# Nanobody design against the Carsonella ATP synthase epsilon subunit

The target is the epsilon subunit of the F0F1-type ATP synthase from Candidatus Carsonella, or possibly one domain of it.

Target sequence: MNVFIISEYNEVFYSDINLVRLFFNKNSFSVMNNHVPTIGRISVISFKKKDKIYLYCLKNAHFIQKKNFLNIICDNYELL

Starting nanobody, numbered sequentially rather than by an antibody scheme: QVQLVESGGGSVQPGGSLRLSCVVSGYGFINLRAGWFRQVPGKGLEWVSGINAGSGRTYYADSVKGRFTISQDNAKNTVYLQMNSLKPEDTAMYYCAALMEGYDGSDFNLYWGKGTQVTVSS

Predicted structure:
């Protein structure tokens, strides 16, 4: 799946991601390819690529998941 | 099992200070990435501050820069949030969270504490 994180000034893109963990209100949600299309609010995402684990903290973020794309629109983000 | 236990919350007047602690126990402390989040009833979870033990870098939301300081004590597996110049809008339940990576090929996950209440009012 493809992960796209967009803010007003910056953007990042990751391809070939198998699993993304999404967190809002301490509840977690995992998405994979062919997941039912979903839209929601989000505060944190985490995923693995090439044995590196990415942790993004997001401000005022929403995600749109459709097919093999996960698009995240936010005010700002930090990679920890 | 992995456990995160927050402490140090309480009530203070505007301009006051509090120090939150988060004790992290369990396995997988190598490359600890941890942070503080807060929530006001009826609103979403807001990221406050983060620390990457591996790089030594610290991170802050704009609303707390210059007032809050995140730190850690490696010997005690504890993450701290020093909160100075507190404002009524800082009133929230504060949660500690940490990213844990499995040693045995298990998946990664973000673990959360139960929270500690901070109240800033006259």

The site lies mostly on strands, where target L19, F23, V44, I53, L55 and C57 offer nonpolar surface and R21, K48 and E78 carry charge. Target loops add N25, K26 and L80. All structures and outcomes here are computed predictions, not measurements.

Each round starts from the best design so far, and changes carry forward only where stated. Residues belong to the binder unless marked as the target's.

## Round 1: N52K and L110D

N52 in CDR2 hydrogen-bonds to the backbone of target L80, while L110 in CDR3 rests against target F23 and V44. The variant with both changes is predicted to be a much weaker binder than the start. It has no reliable placement on the target, plausibly because aspartate puts a charge against nonpolar side chains, though the lysine may also contribute.

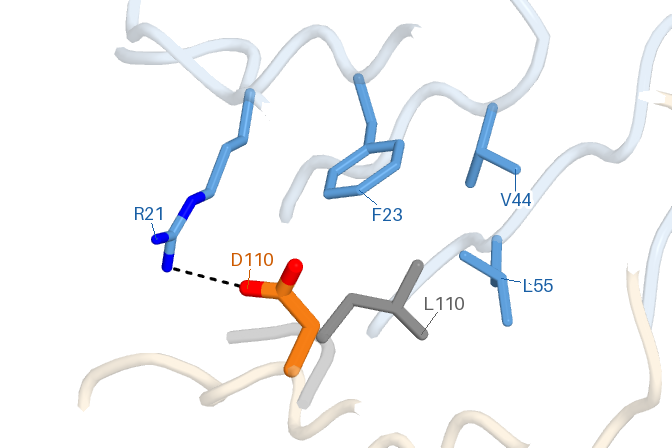
L110D, with the old side chain in gray, the new one in orange, and target R21, F23, V44 and L55 in blue. Each close-up shows one of several predicted models, with close polar atoms joined by dashes; the description keeps to bonds found in a majority of the models.

## Round 2: A34K and F108Q

A34 in CDR1 grazes target L80. F108 in CDR3 lies among target R21, S46, F47, K48 and I53, and its backbone hydrogen-bonds to that arginine. In the model, the pair probably impairs binding severely. No dependable complex emerges. Glutamine likely cannot replace the ring's broad contact, and lysine may crowd position 34.

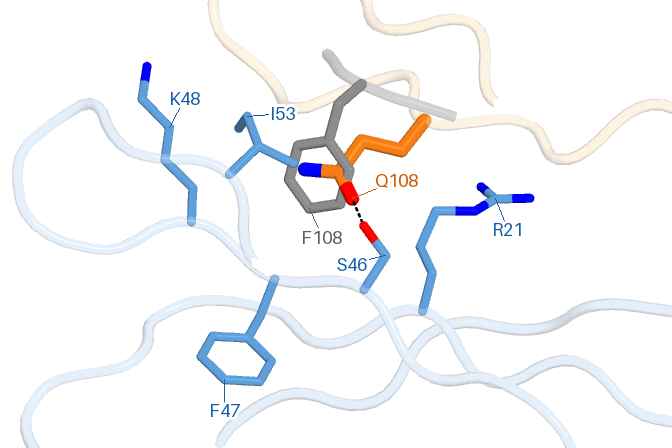
F108Q among target R21, S46, F47, K48 and I53.

## Round 3: R33I and Y103S

R33 in CDR1 touches target L55 and L80 and hydrogen-bonds to the backbone of target I53 and L80. Y103 in CDR3 has no lasting contact. These changes are expected to improve binding, and both carry forward.

I33 gives up the hydrogen bonds but keeps both leucine contacts, while S103 stays free of the target. Elsewhere, L32, F37 and W47 gain contacts with target I53, C57 and L80, respectively. A compact nonpolar residue may let the surfaces settle closer, although neither change is tested alone.

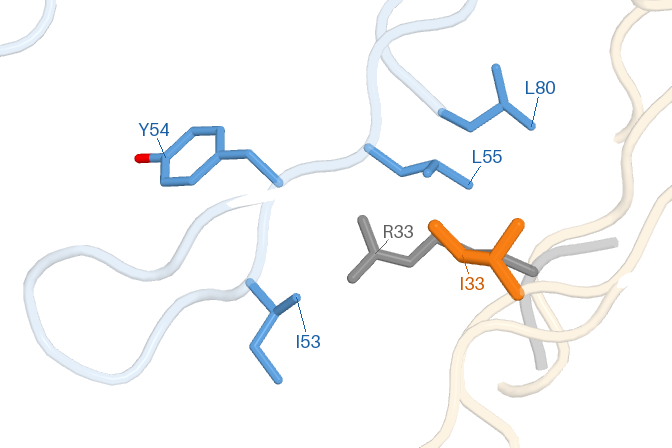
R33I beside target I53, Y54, L55 and L80.

## Round 4: I33T and G50K

I33 sits against target L55 and L80, and G50 in CDR2 just reaches the latter. Per the model, these changes probably impair recognition of the target badly. The binder's position becomes uncertain. Threonine offers less nonpolar surface, and lysine may not fit where there was no side chain.

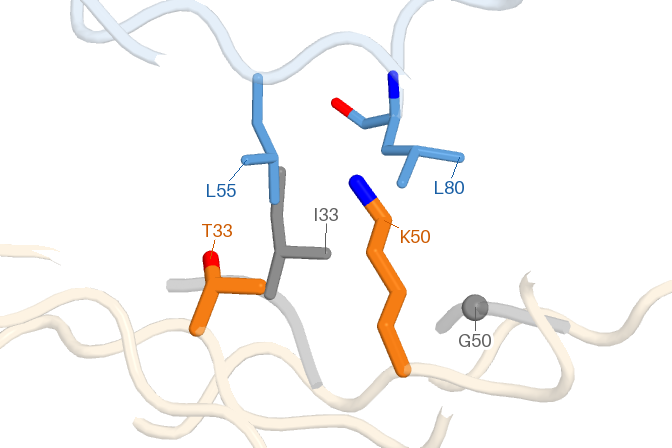
I33T and G50K near target L55 and L80.

## Round 5: F29Y and G102R

Neither F29 in CDR1 nor G102 in CDR3 touches the target consistently. With both replaced, predicted binding improves, and the pair is kept.

The new residues make no regular contact either. F108 now reaches target L19, and the backbone hydrogen bond of L45 moves from target S43 to N25. Q39 and G113 lose hydrogen bonds to target N25 and K26, respectively. These mixed shifts do not clearly explain the gain.

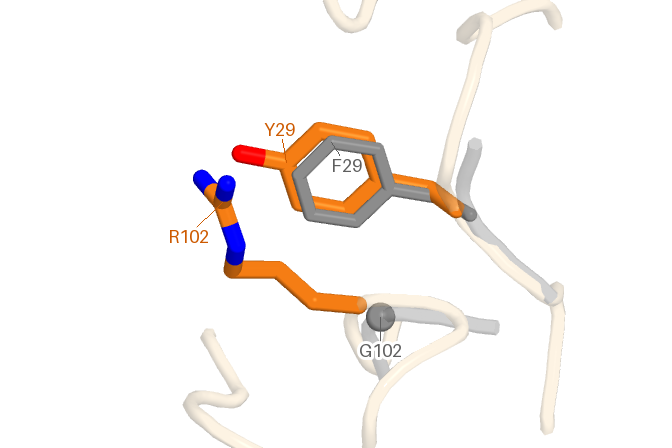
F29Y and G102R, with no target residue close enough to draw.

## Round 6: N31L, A53V and N109S

N31 in CDR1 and A53 in CDR2 lack stable target contacts, and N109 in CDR3 at this stage only brushes target R21 and F23. Against the best design so far, this variant is the stronger predicted binder, and all three changes stay. Contacts are essentially unchanged and leave the improvement unexplained.

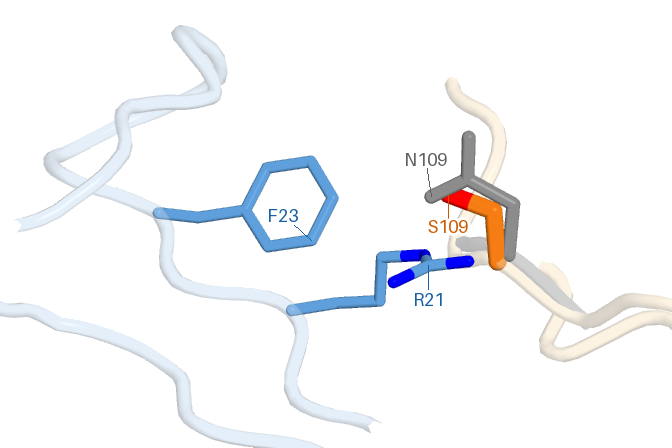
N109S next to target R21 and F23.

## Round 7: G105R, S109F and L110F

Within CDR3, the G105 backbone hydrogen-bonds to target K48, S109 skims target R21 and F23, and L110 meets target F23 and V44. As modelled, the combination probably impairs binding greatly.

R105 adds a hydrogen bond to the backbone of target D51, F109 leans on target R21, and F110 extends its reach to target L55. F37, however, loses target C57. The added bulk may disturb the fit despite the new contacts.

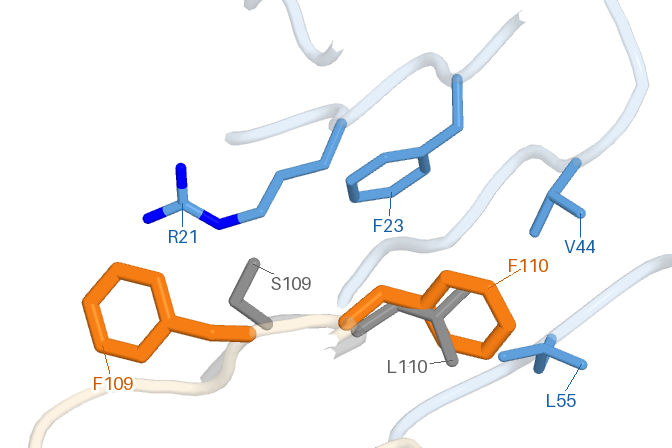
L110F and S109F with target R21, F23, V44 and L55.

## Round 8: I33L, Y59V and L110I

I33 contacts target L55 and L80, Y59 in CDR2 covers target E78 and L80, and L110 touches target F23 and V44. The three changes are expected to weaken binding substantially.

L33 keeps both partners, but V59 loses target L80, and I110 trades target V44 for L55. R57 gains a hydrogen bond to the backbone of target L79, which apparently cannot offset the altered nonpolar packing.

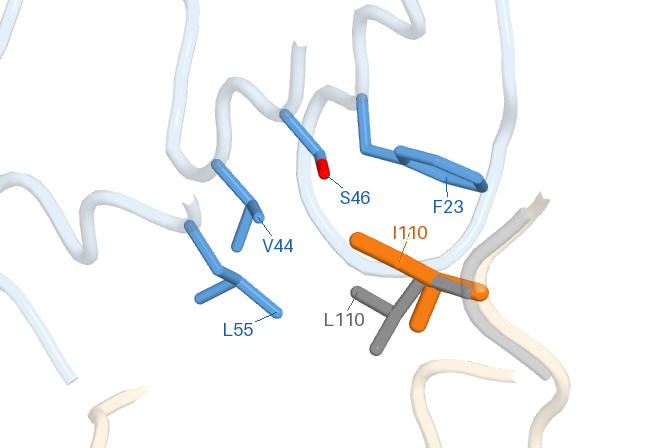
L110I with target F23, V44, S46 and L55.

## Round 9: L99W and E101I

In CDR3, L99 lies against target I53 and L55, while E101 touches target I53 and forms a salt bridge with target K48. With these changes, predicted binding worsens sharply. No convincing arrangement is found. Tryptophan may be too large, and isoleucine cannot form the salt bridge.

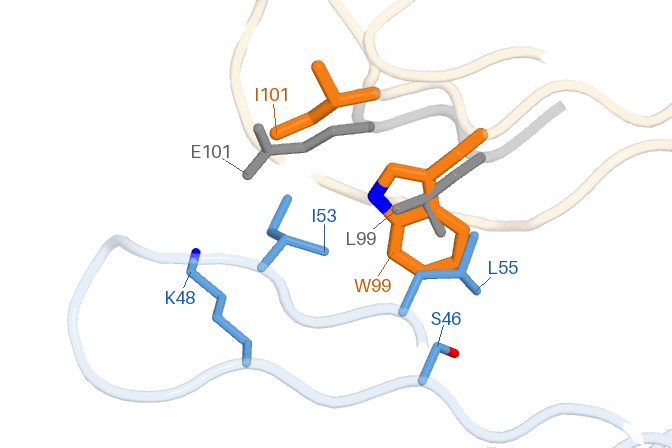
L99W and E101I near target S46, K48, I53 and L55.

## Round 10: Y59W, L99M and D107S

Y59 rests on target E78 and L80, and L99 on target I53 and L55. D107 in CDR3 forms a salt bridge with target R21. Per the model, the changes probably impair recognition severely. The complex is too uncertain to read contacts from. Removing the charge pair is one plausible cause, and reshaping two packing residues is another.

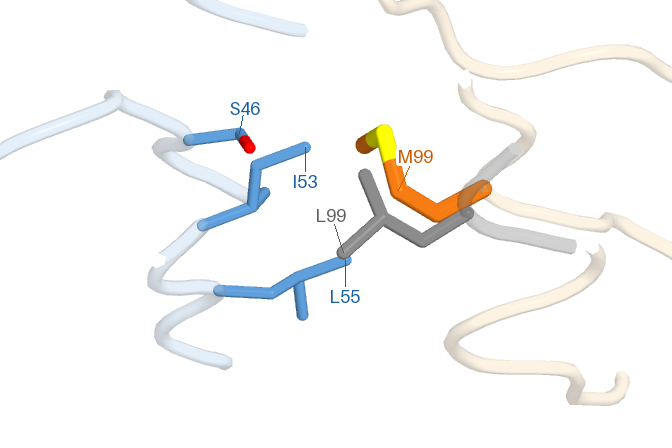
L99M beside target S46, I53 and L55.

## Round 11: G50Y and L99W

G50 lightly touches target L80, and L99 contacts target I53 and L55. Built from the best design so far, this variant is predicted to be by far the weaker binder. As in round 9, a design with W99 finds no reliable placement. That suggests limited room there, although tyrosine at 50 could clash too.

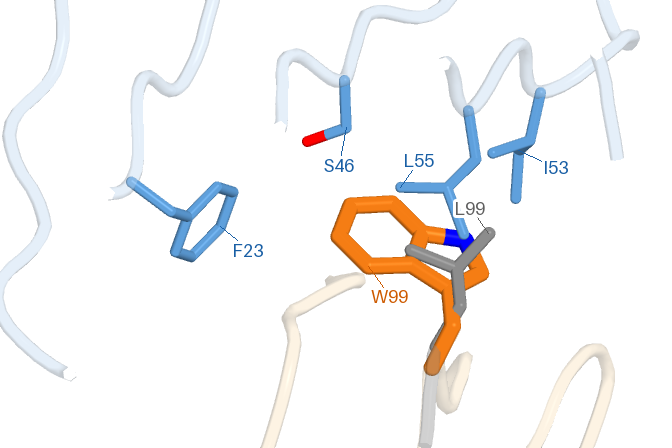
L99W with target F23, S46, I53 and L55.

## Round 12: L32I and F108Y

L32 in CDR1 touches target I53, and F108 nestles among target L19, R21, S46, F47, K48 and I53. The pair probably makes little difference to modelled binding.

I32 loses its contact. Y108 keeps all the ring's partners except target K48 and adds hydrogen bonds to the backbone of target L19, S46 and F47 and to the target S46 side chain. The pocket seems to accept either ring, though gains and losses may be cancelling.

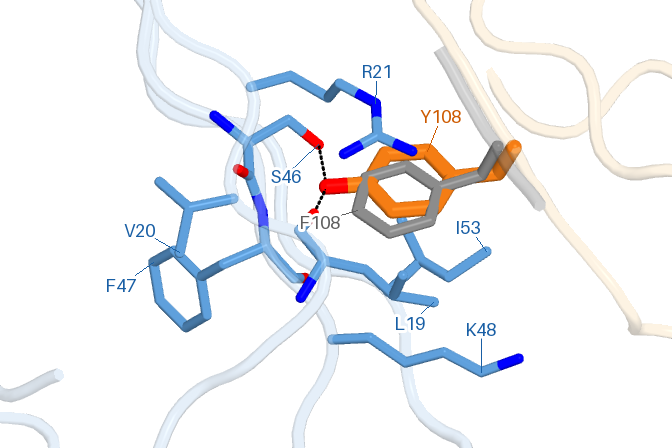
F108Y among target L19, R21, S46, F47, K48 and I53.

## Round 13: R57K and S109N

R57 in CDR2 has no persistent partner, and S109 grazes target R21 and F23. These changes are expected to leave binding about as it is. K57 and N109 engage the target no more than their predecessors, which likely explains the tolerance.

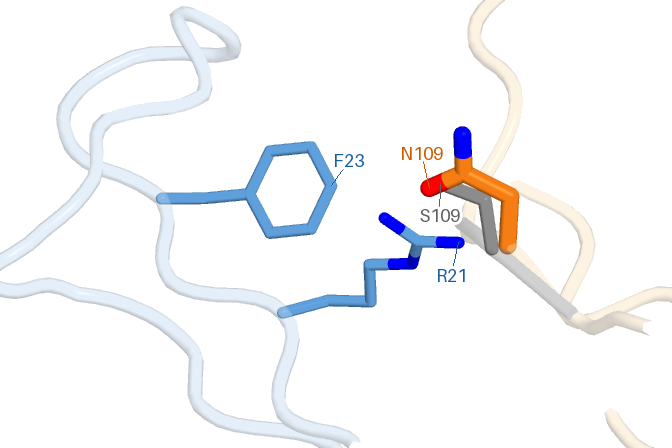
S109N near target R21 and F23.

## Round 14: I33Y and L110A

I33 meets target L55 and L80, and L110 meets target F23 and V44. Per the model, the pair probably impairs recognition heavily. No trustworthy binding geometry results. Alanine likely leaves a gap over the nonpolar patch, while tyrosine may be too wide for position 33.

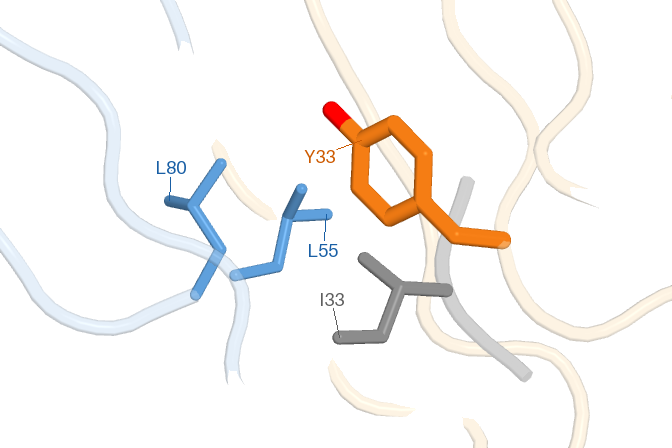
I33Y beside target L55 and L80.

## Round 15: L99F and F108N

L99 touches target I53 and L55, and F108 fills its pocket between target L19, R21, S46 to K48, and I53. After both changes, computed binding worsens greatly. The binder cannot be placed with confidence. This echoes earlier rounds that put a ring at 99 or removed the one at 108, and either could be responsible.

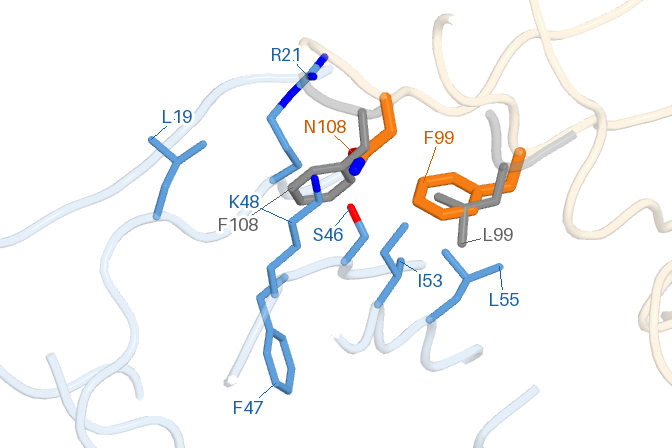
F108N and L99F with target L19, R21, S46, F47, K48, I53 and L55.

## Round 16: I33R and S109N

Both changes restore starting residues, replacing I33 against target L55 and L80 and S109 at the edge of target R21 and F23. The variant is predicted to bind about as strongly as the best design so far.

R33 keeps the leucine contacts and regains its hydrogen bonds to the backbone of target I53 and L80, while N109 stays marginal. Arginine's nonpolar stem apparently serves here too, so the gain in round 3 may depend on Y103S or on the surrounding sequence.

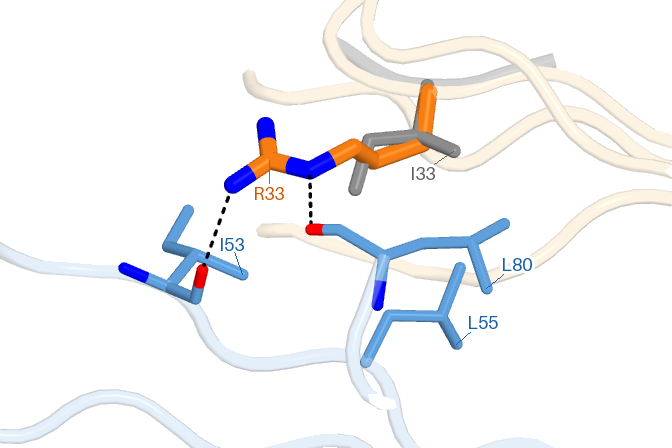
I33R with target I53, L55 and L80.

## Round 17: L99M and D107L

L99 rests on target I53 and L55, and D107 pairs with target R21. In the prediction, these changes probably impair binding a great deal. M99 keeps both contacts, but L107 hardly reaches the arginine. The lost salt bridge is the likelier cause, although M99 also accompanies that loss in round 10 and cannot be cleared.

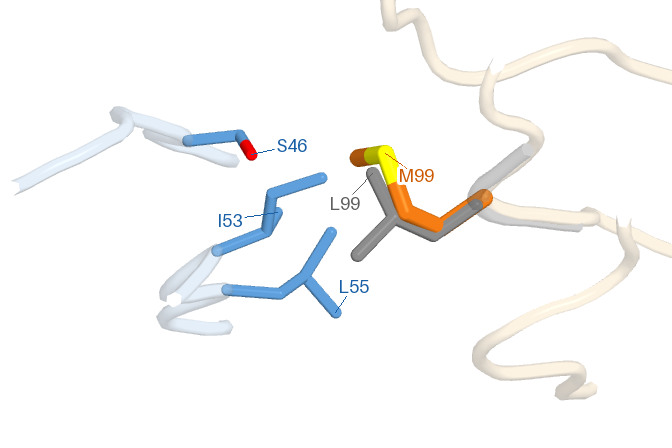
L99M near target S46, I53 and L55.

## Round 18: L31V, S103A and S109N

L31 and S103 have no consistent target contact, and S109 brushes target R21 and F23. The changes are expected to weaken binding. V31 and A103 remain unengaged, and N109 now lies against target R21, so the contacts offer no clear reason. Since S109N is tolerated in rounds 13 and 16, an indirect effect of the other two changes is plausible.

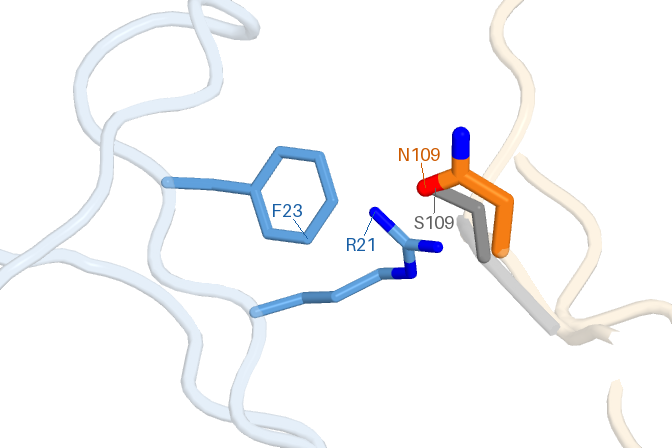
S109N beside target R21 and F23.

## The best design

The design from round 6 is the best overall, with a confidently modelled interface and far better predicted binding than the start. It carries F29Y, N31L, R33I, A53V, G102R, Y103S and N109S.

Final sequence: QVQLVESGGGSVQPGGSLRLSCVVSGYGYILLIAGWFRQVPGKGLEWVSGINVGSGRTYYADSVKGRFTISQDNAKNTVYLQMNSLKPEDTAMYYCAALMERSDGSDFSLYWGKGTQVTVSS

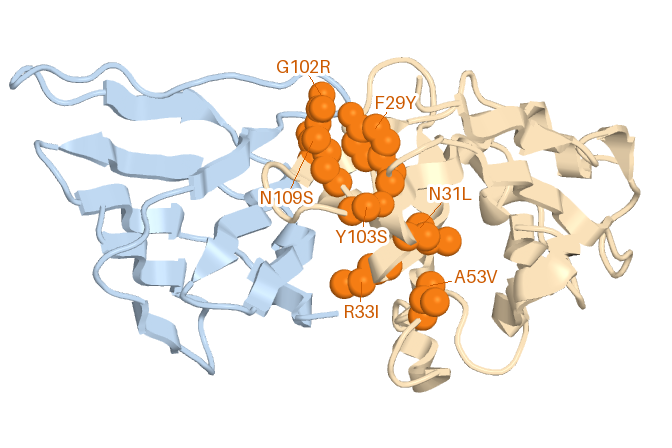
The whole final complex, with the target pale blue, the binder pale orange and side chains that differ from the start as orange spheres.

## What this target wants

The predictions favor a closely fitted nonpolar surface: phenylalanine or tyrosine at 108, leucine at 110 over target F23 and V44, and leucine at 99 over target I53 and L55. Isoleucine or arginine at 33 and tyrosine at 59 cover target L80. Acidic E101 and D107 complement target K48 and R21. Framework F37, L45, W47, Y95 and W112 complete the interface but are never varied.

Because the changes come in groups, the things to avoid are inferred. The predictions disfavor designs with bulky residues at 50, rings at 99, small polar residues at 108, a different size, branching or charge at 110, or the loss of either salt bridge. They favor preserving this core and varying loop positions with little direct contact, where most of the retained changes lie.